Editing a minibinder against a Colossusvirus methyltransferase

The target is a methyltransferase from Colossusvirus, possibly a single domain of it: MATYEAHKARLVDVPEGVSGNWRVEKFFAKRSASSIMDELRGRGLPEGTYTRLANDTERCFMSDTPAEYRDAMWFIGAAKGDILISGLGLGMVVKALLQKPEITSITILELSKDVINLVAPTYPDPRVRIIHADCRTWKADRKFDYAWHDIWAEVSLDDLPEMQLLRRRYAKAMKAPQRQYVWGEDLINRGRR

The starting binder has 63 residues: GESERERLFRRLRELPPEDLEVIARRMAGRRLIRYAGSEHSLTEEELRIVRRAYDEILRRRAA

Folding the sequences together gives this model.
């Protein structure tokens, strides 16, 4: 698990705010009874201040915590060229990609106009194109080198069919096979026994 | 007072990191959530897994 100092540069700069049923909140993580629950899931937090995206249903739809960064590390490391992202979230993955000169463009599909209102102003880089669209129906307007799909607050084995459908939807929009990554898919598959 | 869940999680915090890792591995891959922030976020199935693992650890240490 990364220390807070090692992770600090990865934290997002998205300001707190409310738009519709969505909100961005800063929160302080302290070691407590509640943090042991996260540790049991392998998602424990070094003490410090983090950002979460929440709505009326999900207290933490996405966050900039070390575990969420770790979930995306393979994608972040592999990505180059023209990138497709399903789900804007807090843009932590976008921030990480923007540090890489080999990233040519980043196209992000976000279903919620409110999430766009809250988060998009933090990422004005000209390589970033944010589209208000449903990734399940959007028709790709170009070929992409790599894709990252992260549209769920929570996943389990029951979500694998949807993940595979999404992969299939964009297969012909990829310049090469096996360049699509999905949040949680690898971890969920490893837990199958 | 302190609920059975609260007592269990207080006692879990007393375990060495390697024992907590054993429990975490048994929970791995069942579902993935972002940040729970509360012991009440575990399903009943997850709670049963945690309790069983804890009891097994205690049995080994008592031998």
């Amino acid at each position: 698990m990364a220390t807070y100092e090692a992770h600090k540069a990865r934290l997002v700069d998205v300001p707190e705010g409310v738009s519709g049923n969505w909100r961005v909140e800063k929160f302080f993580a302290k070691r407590s009874a509640s943090s042991i629950m996260d540790e049991l899931r392998g998602r424990g937090l070094p003490e410090g201040t983090y950002t979460r995206l929440a709505n009326d249903t999900e207290r933490c739809f996405m966050s900039d915590t070390p575990a969420e960064y770790r979930d995306a590390m393979w994608f972040i490391g592999a990505a180059k060229g023209d990138i497709l992202i399903s789900g804007l979230g807090l843009g932590m993955v976008v921030k990480a990609l923007l540090q890489k000169p080999e990233i040519t463009s980043i196209t992000i599909l976000e279903l919620s106009k409110d999430v766009i209102n809250l988060v998009a102003p933090t990422y004005p880089d000209p390589r970033v194109r944010i589209i208000h669209a449903d990734c399940r129906t959007w028709k790709a307007d170009r070929k992409f080198d790599y894709a990252w799909h992260d549209i769920w607050a929570e996943v389990s084995l029951d979500d694998l069919p949807e993940m595979q459908l999404l992969r299939r939807r964009y297969a012909k929009a990829m310049k090469a096979p096996q360049r699509q990554y999905v949040w949680g898919e690898d971890l969920i598959n490893r837990g199958r026994r | 007072g302190e609920s059975e869940r609260e007592r269990l999680f207080r006692r879990l915090r007393e375990l060495p990191p390697e024992d907590l890792e054993v429990i975490a591995r048994r929970m791995a891959g069942r579902r993935l959530i972002r940040y729970a922030g509360s012991e009440h976020s575990l399903t009943e199935e997850e709670l049963r897994i945690v309790r069983r693992a804890y009891d097994e650890i205690l049995r080994r240490r008592a031998a």

The binder's three helices gather around the target helix bearing I36, M37, L40 and R41. A long loop between binder helices 2 and 3 reaches further, to the target's E154 and V155 and to a pocket lined by F61, M62, E68, D150 and W183. All structures and binding effects here are computed, and would need experiments to confirm them.

Each step makes an edit to the template, meaning the best design so far. Edited residues always belong to the binder.

The first step is L42->F, at a loop leucine resting against target M37. Predicted binding drops. The variant cannot be placed reliably on the target, perhaps because the ring is too bulky here. The template keeps L42.

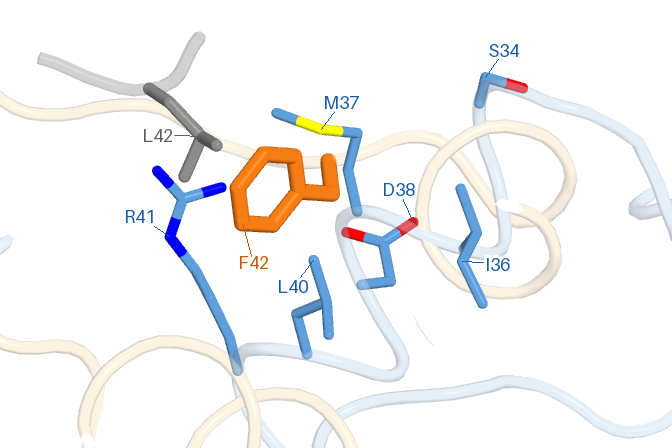
L42->F overlaid on the template's pose near target M37 and R41, with the old side chain gray, the new one orange and target residues blue. Dashes in these pictures mark polar contacts in a single prediction; the text goes by what most predictions agree on, which may be fewer bonds.

Next is L32->Q. This loop leucine packs against target R43, V155, W183 and L187, and forms a backbone hydrogen bond with V155. The variant is predicted to bind more weakly than the template, and its pose is uncertain. A polar amide probably suits this largely greasy patch poorly, and L32 stays.

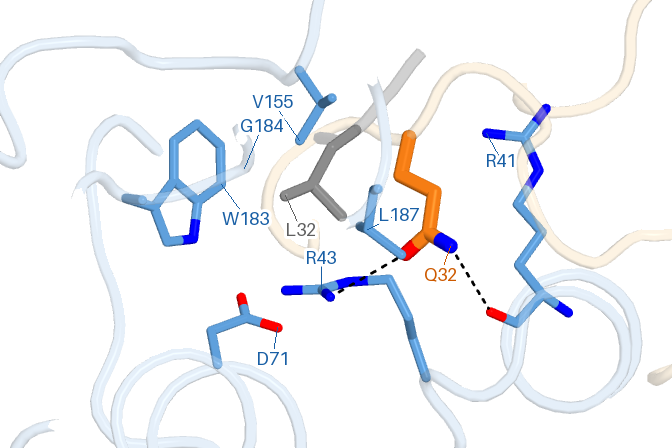
L32->Q near target R43, V155, W183 and L187.

S38->F replaces a loop serine that only grazes target S34. In predicted binding, the variant is inferior to the template. No dependable pose emerges, and the loop may have no room for a large side chain here. The edit is dropped.

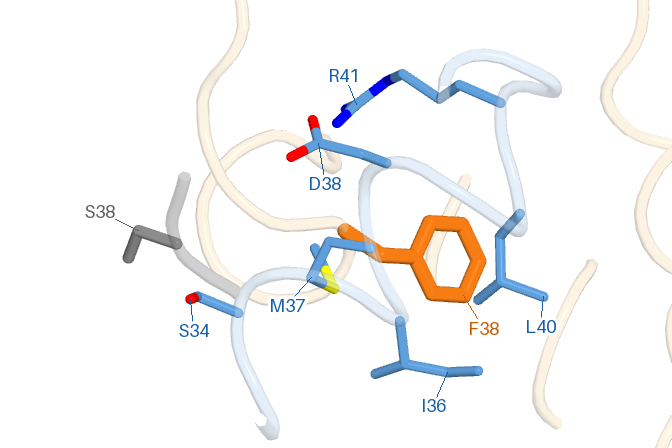
S38->F overlaid on the template's pose near target S34 and D38.

R31->L changes a loop arginine that lies against target E154 and S156 and forms a salt bridge with E154, though it also sits near the like charge of target R41. Computed affinity goes down. The pose becomes unreliable, suggesting that the salt bridge is worth more than any repulsion costs. R31 remains.

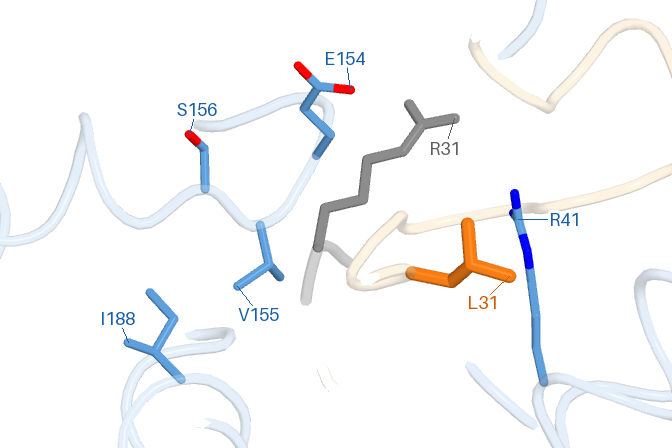
R31->L near target R41, E154 and S156.

L32->F returns to the leucine beside target V155, W183 and L187. The predicted result is a loss, again without a trustworthy pose. Since both glutamine and phenylalanine fare worse, this patch seems to need leucine's shape as well as its hydrophobicity. L32 is retained.

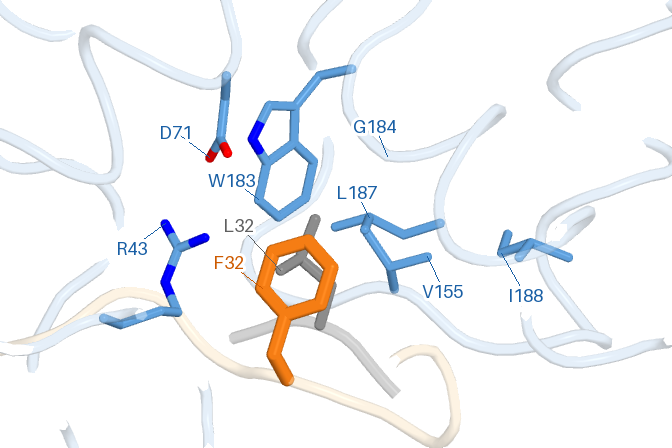
L32->F near target V155, W183 and L187.

R34->E reverses a charge in the loop. The arginine fills the target's pocket, forming salt bridges with E68 and D150 and hydrogen bonds to the backbone of F61 and W152. The edit is predicted to be roughly neutral for binding. However, the binder adopts a different pose, in which E34 hydrogen-bonds to target S32 and S34. The tie therefore does not show that the acidic pocket accepts glutamate. The template keeps R34.

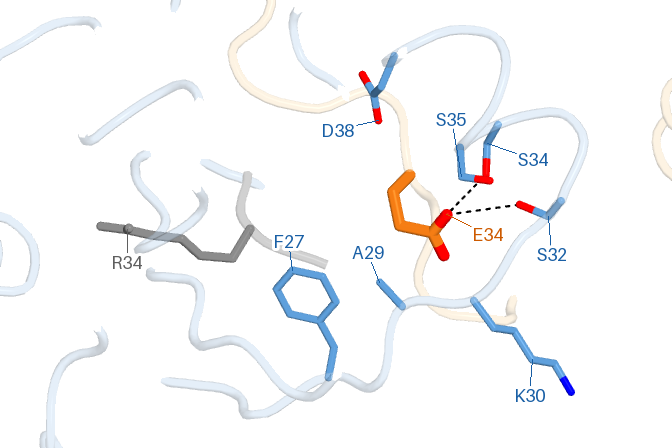
R34->E near target S32, S34 and D38, with the old binder overlaid on the new pose.

L42->P revisits the loop leucine on target M37. Predicted binding rises. Proline still touches M37, and binder R34 gains a backbone hydrogen bond with target A153. Unlike phenylalanine, proline is compact and restricts the backbone, so it may steady the loop in a useful shape. P42 enters the template.

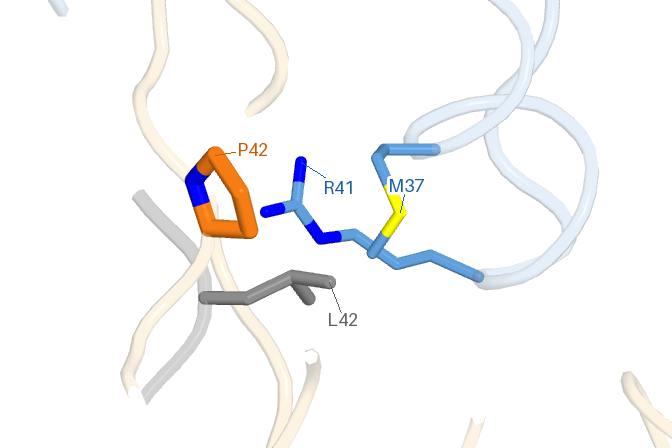
L42->P beside target M37 and R41.

I23->F enlarges a helix 2 residue that packs against target L40. The variant is predicted to bind far more weakly than the template. It has no convincing pose, plausibly because the ring crowds a close fit between helices. I23 stays.

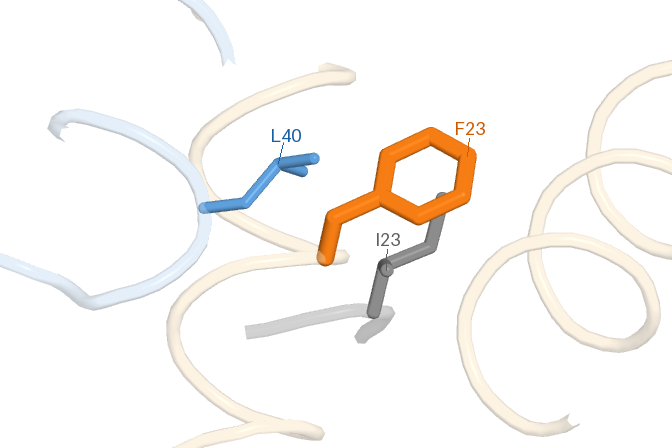
I23->F beside target L40.

R13->F alters helix 1. In the template this arginine touches target I36, hydrogen-bonds to S32 and S35 and pairs with E39, but lies against the positively charged target R31. The edit makes the binder superior in predicted binding. F13 packs along target R31, S32, A33 and I36 and makes a backbone hydrogen bond to that R31, while binder E46 gains contact with target M37. Broad packing and relief from repulsion apparently outweigh the lost salt bridge. F13 is carried forward.

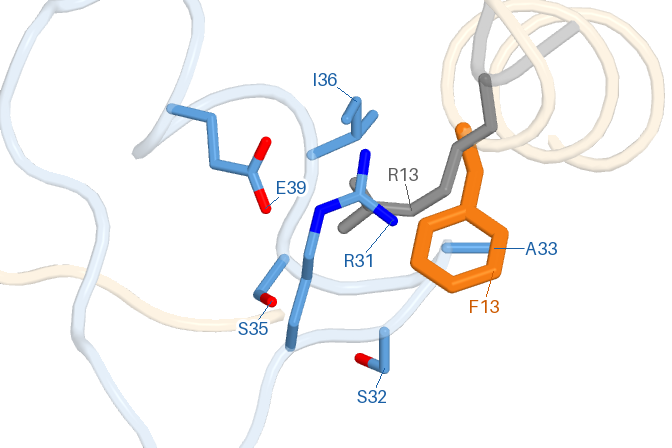
R13->F among target R31, S32, A33, I36 and E39.

A36->H changes a loop alanine whose backbone hydrogen-bonds to target D38. Computed affinity holds about steady. The pose shifts, and H36 enters the target's pocket, hydrogen-bonding to E68 and D150. Meanwhile binder R31 loses its bridge to target E154, and binder L32 lets go of target V155. Gains and losses seem to cancel, and A36 is kept.

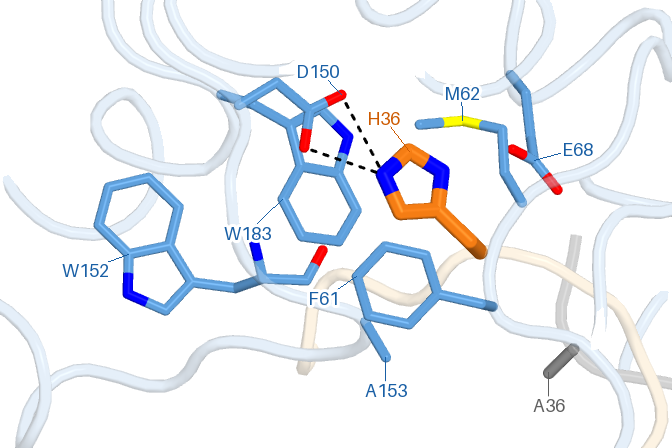
A36->H near target E68, D150 and W183, with the old binder overlaid on the new pose.

R31->D puts an acid in place of the arginine paired with target E154. The prediction is a loss of binding. D31 finds no lasting partner, and binder L32, I33 and Y35 lose packing against target W183, R41 and F27, respectively. Taken with the leucine result, this suggests that a positive charge facing E154 helps hold the loop down. R31 stays.

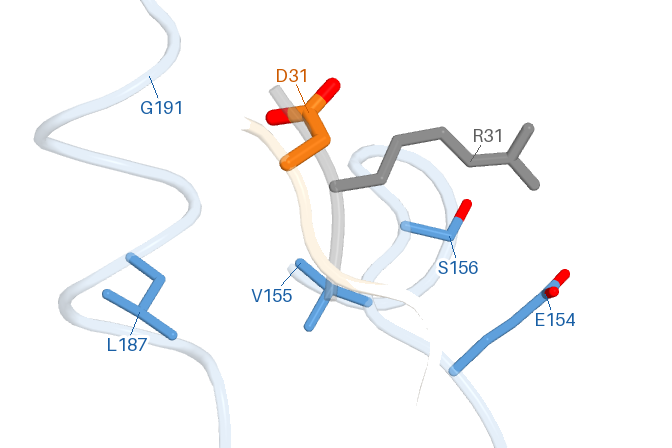
R31->D near target E154, V155 and S156.

S38->G removes the loop side chain that rests on target S34. The edit is predicted to favor binding. The glycine backbone hydrogen-bonds to target D38, and binder Y35 gains contact with target A29, although binder L32 no longer packs against target V155. Glycine probably lets the loop turn closer to the target than serine or phenylalanine allows. G38 joins the template.

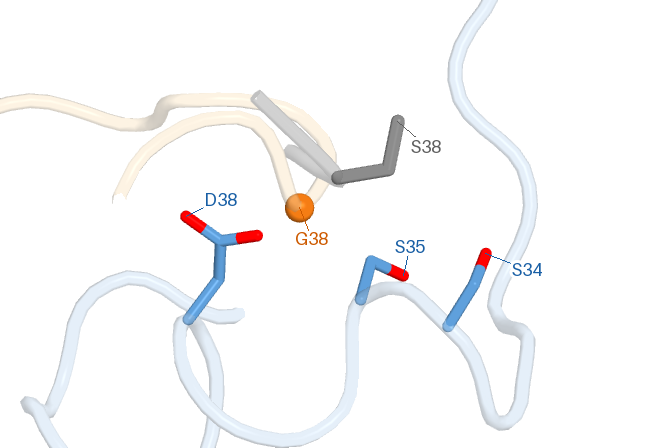
S38->G near target S34, S35 and D38.

I23->V shortens the helix 2 isoleucine on target L40. Predicted binding falls. Valine still touches L40, so the contacts alone do not explain the drop. With both a larger and a smaller residue faring worse, isoleucine may simply fill the space best, and it is retained.

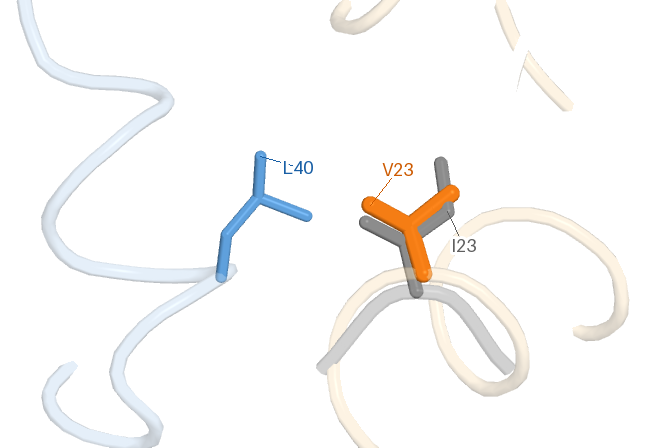
I23->V beside target L40.

A24->R lengthens the neighboring helix 2 residue, which also touches target L40. The variant is predicted to bind more strongly than the template. R24 packs against target L40 and G42, and binder H40 gains a hydrogen bond to target E154. No salt bridge appears for R24, so its reach may matter more than its charge. The template takes up R24.

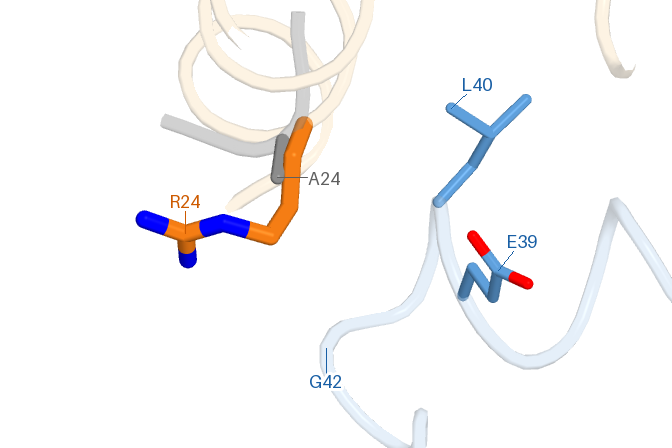
A24->R near target E39, L40 and G42.

G38->R replaces the loop glycine whose backbone bonds to target D38. In predicted binding, the variant is far inferior to the template. R38 reaches into the target's pocket and forms salt bridges with E68 and D150, the partners of binder R34 in the template. Binder A36 and G37 lose their hydrogen bonds to target D38, and binder Y35 leaves target F27. The new bridges likely come at the price of a distorted loop. G38 stays.

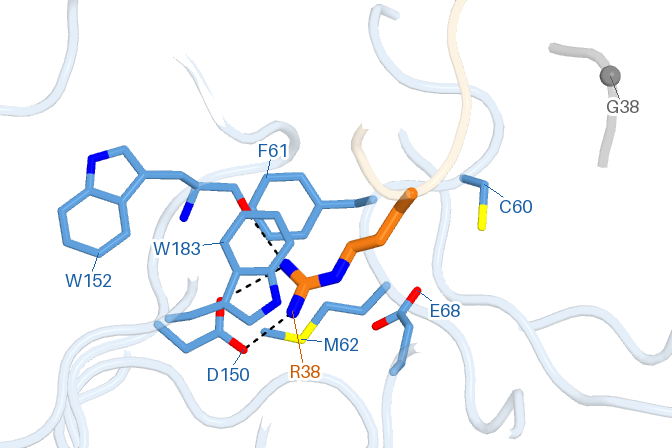
G38->R near target E68, D150 and W183, with the old binder overlaid on the new pose.

F9->L trims a helix 1 residue that packs against target I36 and M37. Computed affinity goes down sharply. Leucine touches both, and the long loop even gains some packing, but binder F13, V50 and H40 lose their contacts with target I36, L40 and E154, respectively. The larger ring may be what seats the helices properly, and F9 is kept.

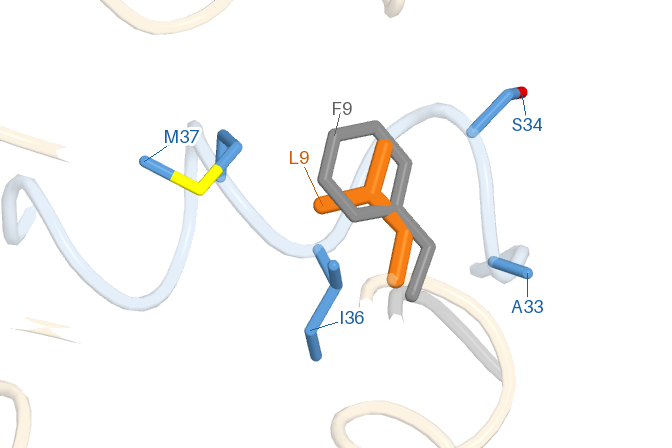
F9->L near target I36 and M37.

The best design overall carries R13->F + A24->R + S38->G + L42->P. It has a confidently modelled interface and is predicted to bind far better than the starting binder: GESERERLFRRLFELPPEDLEVIRRRMAGRRLIRYAGGEHSPTEEELRIVRRAYDEILRRRAA

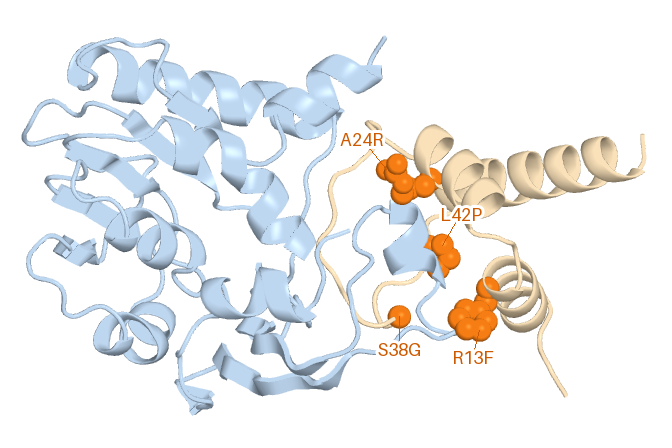
The whole final complex, with the target pale blue, the binder pale orange and the side chains that differ from the start as orange spheres.

Against this target, the predictions favor closely fitted nonpolar packing on the helix bearing I36, M37 and L40. On the binder, that means aromatic rings at 9 and 13, isoleucine at 23, a long side chain such as arginine at 24, and proline at 42 in the loop nearby.

Along the binder's loop, the predictions favor arginine at 31 facing target E154, leucine at 32 against target W183, and glycine at 38, whose backbone joins those of 36 and 37 in bonding to target D38. Binder R34 occupies the acidic pocket at target E68 and D150, though its tie with glutamate in another pose leaves open whether it is essential.

The edits to avoid, by these predictions, are added bulk at binder positions 23, 32, 38 or 42, smaller side chains at 9 or 23, a polar residue at 32, and loss of the positive charge at 31. New contacts deserve to be weighed against those they displace, since even good salt bridges can accompany much weaker predicted binding when the rest of the loop loses its hold.